Scientist: The target is a BrnT family toxin, with this sequence: MKFEWDENKRRANIRKHGVDFVDAASIFDGDVVVILDDRFEYGEARYIAFGLLRGKSIKVIVVAYTERGGNVRIISARKALKHEESFYFEQIAD

The starting binder is a nanobody, with this sequence: QVQLVETGGGLVQPGGSLRLSCAASGFRFKLYAMGWARQVPGKGLEWVSRIIGDTPIYYQDSVKGRFTISRDNAKSTVYLQMNSLKPEDTAVYYCAKHSPALLLRPDLWGQGTQVTVSS

Co-folded model of the target and the binder:
């Protein structure tokens, strides 16, 4: 699985959300929950991935992405809100 | 053992209906997007439908309004309800498990089930 992004957006995401796309990509090695992102007409399919980011503490993050040429193109990444954390853990529960 | 097993194919007359089932085992089914593809005689393999969670995200134009993809996570099963069947729907139908993030790249295919629509 290969990842790509706009470098300017990566730096902006660190400033705005405190999440580096390099670190966000790691959620795809674990249990990830994916839904369709239909908030806008994007001209291409976009998705939202929920996963665990490991660091000083484990946290749920939300990654907006699209599929391009067989790669995951990361658009944005941020910490999950409380209800999004609950959604993630509910979805991965057996 | 990771496995996908399709059932529900058969011979049906034009205008008829079939429900395909794909039983999954050996992986955490509910976390993966699932899909149906078909091999039409004289054509290549083509995508029919895809689903993430409970949300259908793709239908081929030729099946829109006639086919419905759904899933039951408790039974680890994905379905394709096929209504108003046409001779052009004759194909081997394959269930697919997609990779975690790459919804156009399947990890695993079933063995397929034959659907024949003929008088």
């Amino acid at each position: 699985m290969k990842f790509e992004w706009d470098e300017n957006k990566r730096r902006a995401n660190i400033r705005k959300h405190g999440v580096d796309f390099v670190d966000a990509a790691s959620i795809f090695d674990g249990d990830v929950v994916v839904i369709l992102d239909d908030r806008f007409e994007y001209g291409e399919a976009r998705y939202i991935a929920f996963g665990l980011l490991r660091g000083k503490s484990i946290k749920v993050i939300v990654v907006a992405y699209t599929e391009r040429g067989g790669n995951v193109r990361i658009i944005s990444a941020r910490k999950a809100l409380k209800h999004e954390e609950s959604f993630y853990f509910e979805q991965i529960a057996d | 053992q990771v496995q996908l097993v399709e059932t529900g194919g058969g011979l049906v007359q034009p205008g008829g209906s079939l429900r395909l089932s794909c039983a999954a085992s050996g992986f955490r089914f509910k976390l993966y997007a699932m899909g149906w593809a078909r091999q039409v005689p004289g054509k290549g393999l083509e995508w029919v439908s895809r689903i993430i969670g409970d949300t259908p995200i793709y239908y081929q134009d030729s099946v829109k309004g006639r086919f419905t993809i759904s899933r039951d996570n408790a039974k680890s099963t994905v379905y394709l309800q096929m209504n108003s069947l046409k001779p052009e729907d004759t194909a081997v139908y394959y269930c697919a498990k997609h990779s975690p993030a790459l919804l156009l790249r399947p990890d695993l295919w079933g063995q397929g089930t034959q659907v024949t629509v003929s008088s």

With residues numbered sequentially along each chain, not by an antibody scheme, how does the nanobody sit?

Colleague: All structures and binding effects here are model predictions, so experiments might show something different. In CDR1, Arg28 forms a salt bridge with target Asp31, Arg28 and Lys30 hydrogen-bond to backbone near the target's C-terminus, and Leu31 rests against target Asp31 and Ile92. In CDR2, Ile52 and Ile57 cover a hydrophobic strand surface made of target Val34, Ile35, Leu36 and Tyr47. CDR3 residues 101 to 104 combine side-chain packing with backbone hydrogen bonds to target Tyr65 and Glu67.

Scientist: Taking that as the reference, what does leucine in place of Gly53 do in the binder's CDR2?

Colleague: It is predicted to be beneficial. Glycine has no steady contact, whereas leucine reaches Gln91 on a target helix, and the added buried surface probably helps. Binder Lys30 also shifts its packing from target Ile92 to Gln91. This mutant becomes the reference.

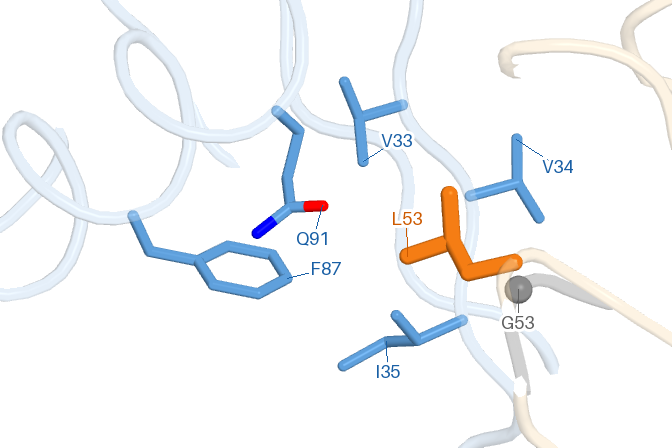
Leucine in place of Gly53 near target Val34, Phe87 and Gln91, with the old residue gray, the new one orange and target residues blue. Only one of the repeated predictions is pictured each time, with dashes for its possible hydrogen bonds; the description keeps to bonds found in a majority of the models.

Scientist: And glutamate in place of Leu31, in CDR1?

Colleague: That is predicted to be strongly deleterious. Leucine lies against target Asp31 and Ile92, while the mutant cannot be placed reliably on the target. A negative charge beside that aspartate is a plausible cause.

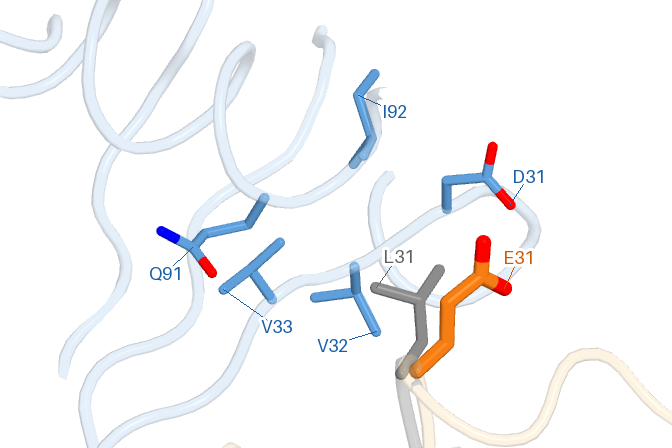
Glutamate in place of Leu31, overlaid on the reference pose near target Asp31 and Ile92.

Scientist: What about asparagine in place of Asp54 in CDR2, with phenylalanine in place of Leu103 in CDR3?

Colleague: Together they are predicted to be beneficial, and both enter the reference. Phenylalanine keeps leucine's contact with target Tyr47 and its backbone hydrogen bond to Glu67, and also reaches target Val34. Neither residue at 54 touches the target steadily. The ring may cover the hydrophobic patch more fully, but the two effects are not separated.

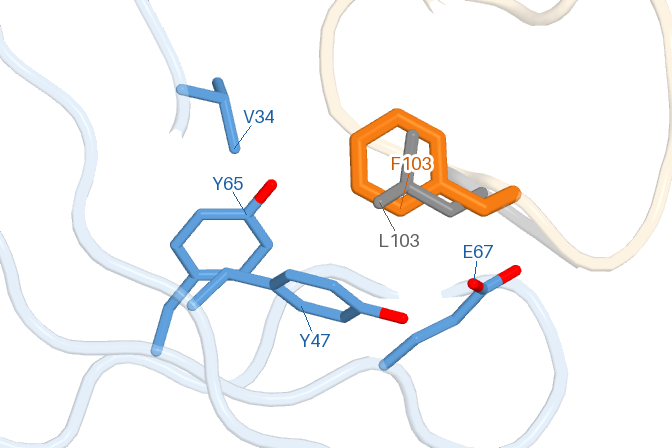
Phenylalanine in place of Leu103, with target Val34, Tyr47 and Glu67.

Scientist: Suppose the binder has alanine in place of Ile52 and leucine in place of Ala101?

Colleague: The pair is predicted to be strongly deleterious, and no dependable pose emerges. In the reference, Ile52 covers target Val34 and Tyr47, while Ala101 nestles among target Met1, Phe28 and Tyr65. Shrinking the first could leave a gap, and enlarging the second could crowd a tight site.

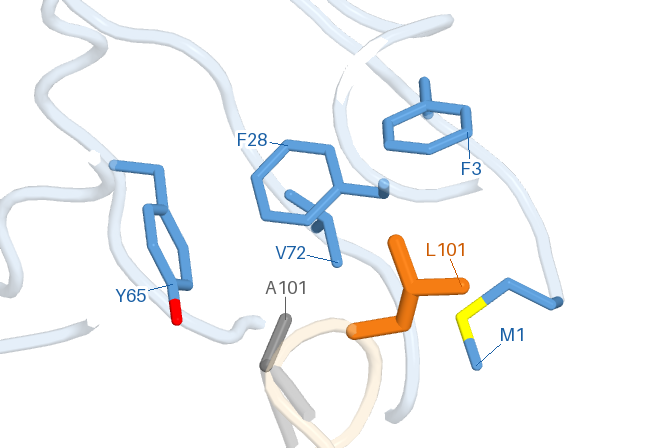
Leucine in place of Ala101, among target Met1, Phe28 and Tyr65.

Scientist: How does CDR3 take leucine in place of Phe103 with glutamate in place of Leu104?

Colleague: This mutant is predicted to be neutral, so the reference stays. Position 103 loses its contact with target Val34. Glu104 brings a like charge near target Glu67, yet preserves leucine's packing and backbone hydrogen bond there, which may matter more than charge.

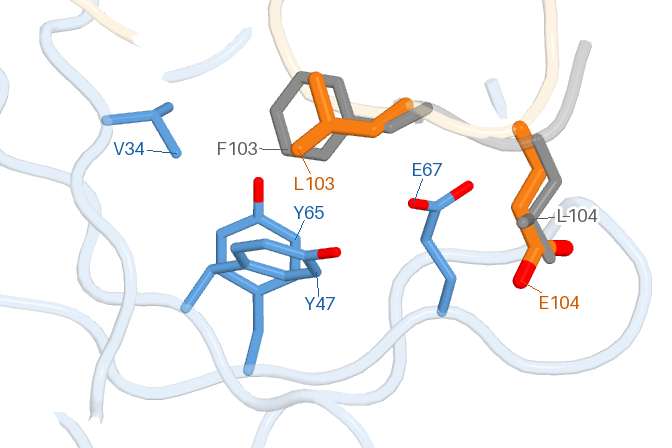
Leucine in place of Phe103 and glutamate in place of Leu104, with target Val34, Tyr47 and Glu67.

Scientist: And phenylalanine in place of Leu104, alone?

Colleague: It is predicted to be deleterious. The ring still lies against target Glu67, but the backbone hydrogen bond disappears. The bulkier side chain may nudge the loop out of bonding position.

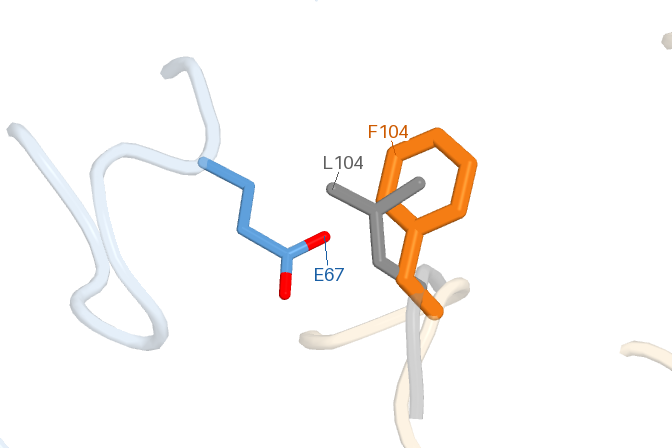
Phenylalanine in place of Leu104, beside target Glu67.

Scientist: What happens with tryptophan in place of Ile52 and methionine in place of Leu102?

Colleague: The predicted effect is strongly deleterious. Ile52 normally meets target Val34 and Tyr47, and Leu102 fits against target Glu67, Gly70 and Val72. Tryptophan may be too large, or flexible methionine may fit less snugly, but the mutant's placement is too uncertain to tell.

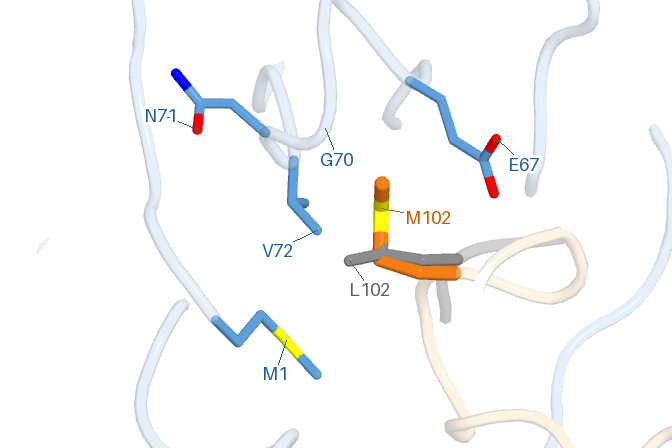
Methionine in place of Leu102, near target Glu67, Gly70 and Val72.

Scientist: What about isoleucine in place of both Leu53 and Leu102?

Colleague: These mutations are predicted to be strongly deleterious together. Leu53 only grazes the target in the current reference, and isoleucine gives up a faint contact with target Phe87. Ile102 retains target Glu67 and Val72 but loses Gly70. Branching closer to the backbone may spoil the fit, though these small changes hardly explain so large a drop.

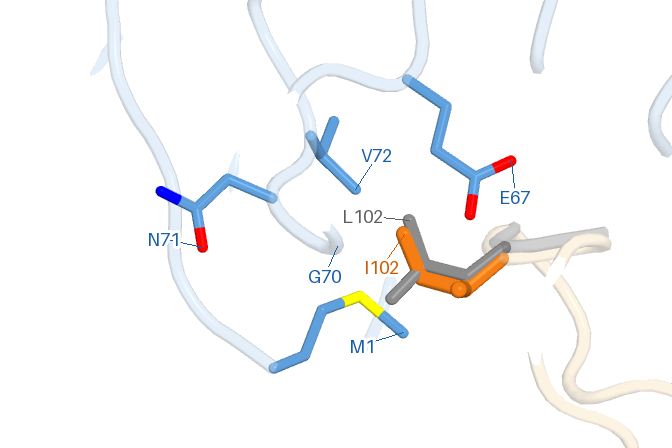
Isoleucine in place of Leu102, with target Glu67, Gly70 and Val72.

Scientist: And tyrosine in place of both Arg28 and Ala101?

Colleague: That mutant is predicted to be strongly deleterious, with no trustworthy pose. In the reference, Arg28 forms salt bridges with target Asp31 and Asp94, which uncharged tyrosine cannot replace. At 101, a ring probably overfills the space by target Met1, Phe28 and Tyr65. Either could be responsible.

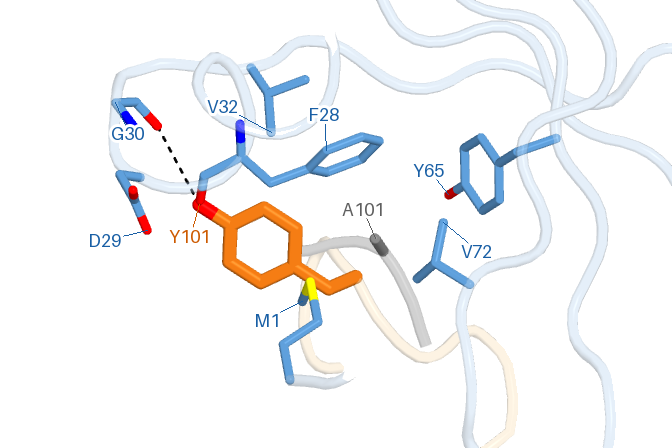
Tyrosine in place of Ala101, near target Met1, Phe28 and Tyr65.

Scientist: Within CDR3, what of valine in place of Pro100 and methionine in place of Ala101?

Colleague: They are predicted to be strongly deleterious. Valine sits against target Val32, which proline only brushes. Met101 keeps target Met1 and Phe28, but loses both the packing and the backbone hydrogen bond with Tyr65. Binder Leu31 and Leu102 also part from target Asp31 and Val72, respectively. Extra bulk, or losing proline's rigidity, may displace the loop.

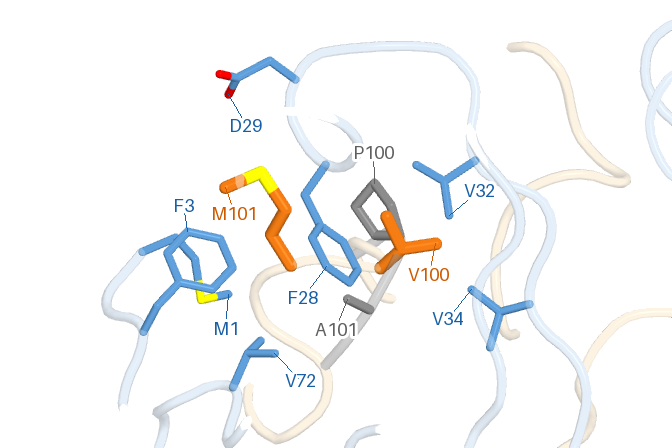
Valine in place of Pro100 and methionine in place of Ala101, with target Met1, Phe28 and Val32.

Scientist: How about asparagine in place of Leu102 and glycine in place of Leu104?

Colleague: The combination is predicted to be strongly deleterious. Asn102 touches target Gly70 and hydrogen-bonds to its backbone, but loses Glu67 and Val72. Gly104 scarcely reaches target Glu67 and no longer bonds to it, while binder Ala101 loses its bond to target Tyr65. One new polar contact apparently cannot compensate for a less well packed, probably looser loop.

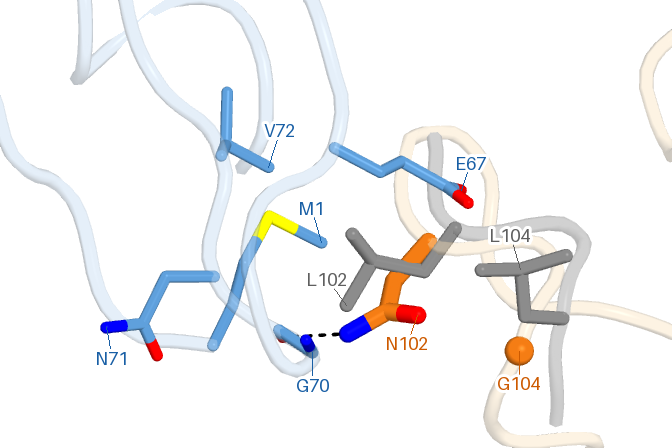
Asparagine in place of Leu102 and glycine in place of Leu104, with target Glu67, Gly70 and Val72.

Scientist: What do lysine in place of Leu31 and isoleucine in place of Ser99 do?

Colleague: They too are predicted to be strongly deleterious. Lysine trades leucine's packing against target Asp31 and Ile92 for a salt bridge with Asp31. Either residue at 99, in CDR3, merely skims target Met1, and binder Leu102 loses target Val72. The salt bridge may not repay the lost packing, although Ile99 could also disturb its loop.

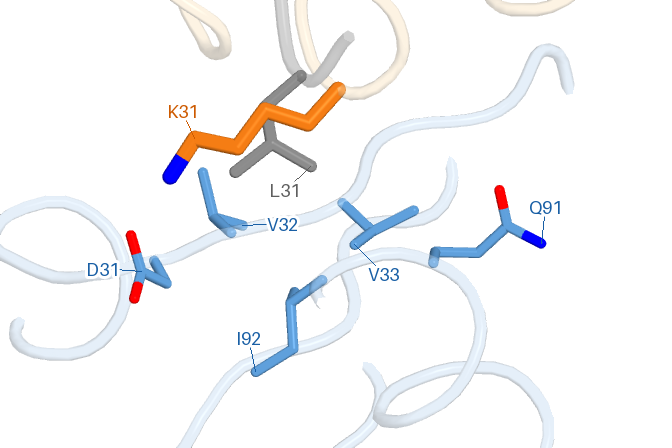
Lysine in place of Leu31, near target Asp31 and Ile92.

Scientist: And phenylalanine in place of His98 with glutamate in place of Leu104, both in CDR3?

Colleague: This pair is predicted to be beneficial, and the mutant becomes the reference. Glu104 keeps the packing and backbone bond with target Glu67 despite their like charges, and binder Leu102 gains target Met1. Position 98 has no steady target contact before or after. Phe98 might help shape the loop, but neither mutation appears alone, so the credit is unresolved.

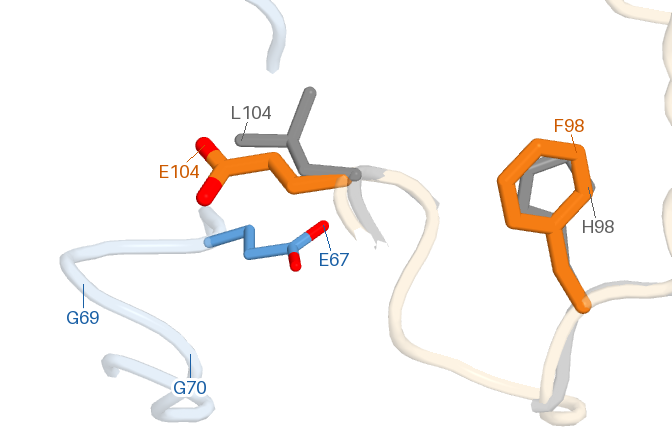
Phenylalanine in place of His98 and glutamate in place of Leu104, with target Glu67, Gly69 and Gly70.

Scientist: What about proline in place of Phe103?

Colleague: Proline is predicted to be deleterious. It still meets target Tyr47, but loses Val34 and the backbone bond to Glu67, plausibly because it has no amide hydrogen. Binder Glu104 gains packing and a hydrogen bond with target Tyr47. However, binder Leu31, Ala101 and Leu102 lose their packing against target Asp31, Tyr65 and Met1, respectively.

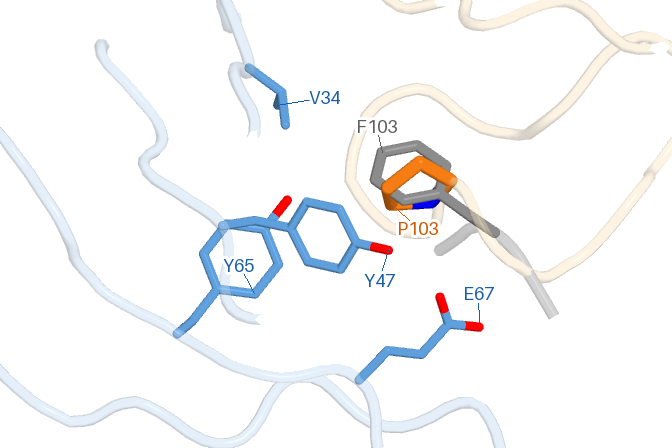
Proline in place of Phe103, with target Val34, Tyr47 and Glu67.

Scientist: And asparagine in place of Leu31 with tyrosine in place of Arg105?

Colleague: The predicted effect is deleterious. Leucine rests against target Asp31, whereas asparagine only grazes target Gln91. Neither residue at 105, in CDR3, holds a steady contact. Lost packing at 31 is the simplest explanation, though an indirect effect of Tyr105 remains possible.

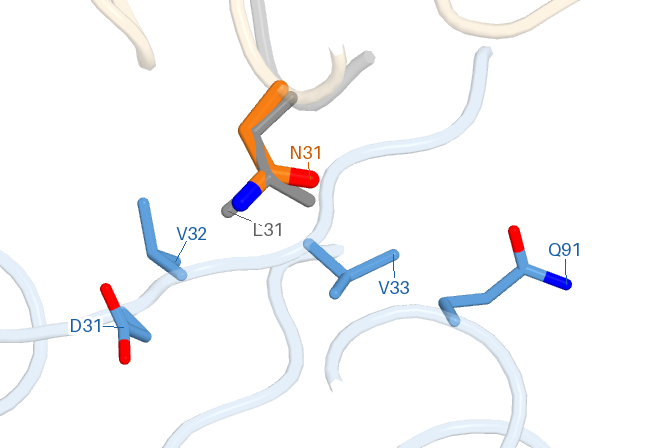
Asparagine in place of Leu31, near target Asp31 and Gln91.

Scientist: In CDR1, what happens with isoleucine in place of Arg28 and glutamine in place of Lys30?

Colleague: That is predicted to be strongly deleterious, leaving the binder without a reliable pose. In the reference, Arg28 pairs with target Asp31 and Asp94 and bonds to the backbone of Ile92, while Lys30 lies along target Gln91 and bonds to its backbone. Removing both positive charges probably undoes the anchoring to this acidic region.

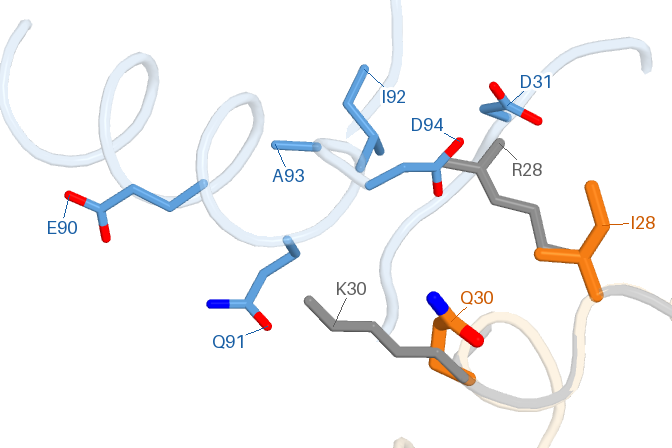
Isoleucine in place of Arg28 and glutamine in place of Lys30, overlaid on the reference pose near target Asp31, Gln91, Ile92 and Asp94.

Scientist: Which design comes out best overall?

Colleague: It is the reference carrying Leu53, Asn54, Phe98, Phe103 and Glu104. Relative to the start, these mutations together are predicted to be strongly beneficial, and the interface is modelled with confidence. Its sequence is: QVQLVETGGGLVQPGGSLRLSCAASGFRFKLYAMGWARQVPGKGLEWVSRIILNTPIYYQDSVKGRFTISRDNAKSTVYLQMNSLKPEDTAVYYCAKFSPALFERPDLWGQGTQVTVSS

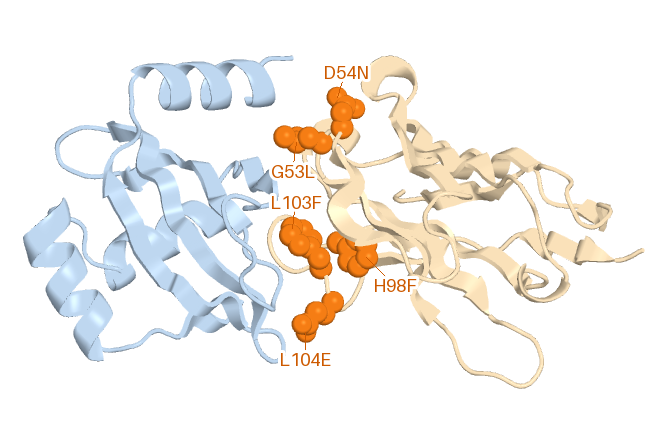
The whole final complex, with the target pale blue, the binder pale orange and side chains that differ from the start as orange spheres.

Scientist: So what does this target want from a binder?

Colleague: In CDR1, the predictions favor positive side chains at 28 and 30, facing target Asp31 and the C-terminal stretch, with leucine at 31. In CDR2, they favor aliphatic residues: Ile52 and Ile57 over the target's strands, and leucine rather than glycine at 53. In CDR3, they favor a small alanine at 101, leucine at 102 and a hydrophobic residue such as phenylalanine at 103. Position 104 accepts leucine or glutamate, both of which preserve the backbone bond to target Glu67.

The changes to avoid, several seen only in paired mutations, are polar or charged residues at 31, large size changes at 52, bulk at 101, replacing Leu102 and stripping CDR1 of its positive charges. The predictions also disfavor anything that breaks CDR3's backbone hydrogen bonds, including proline at 103 and phenylalanine or glycine at 104.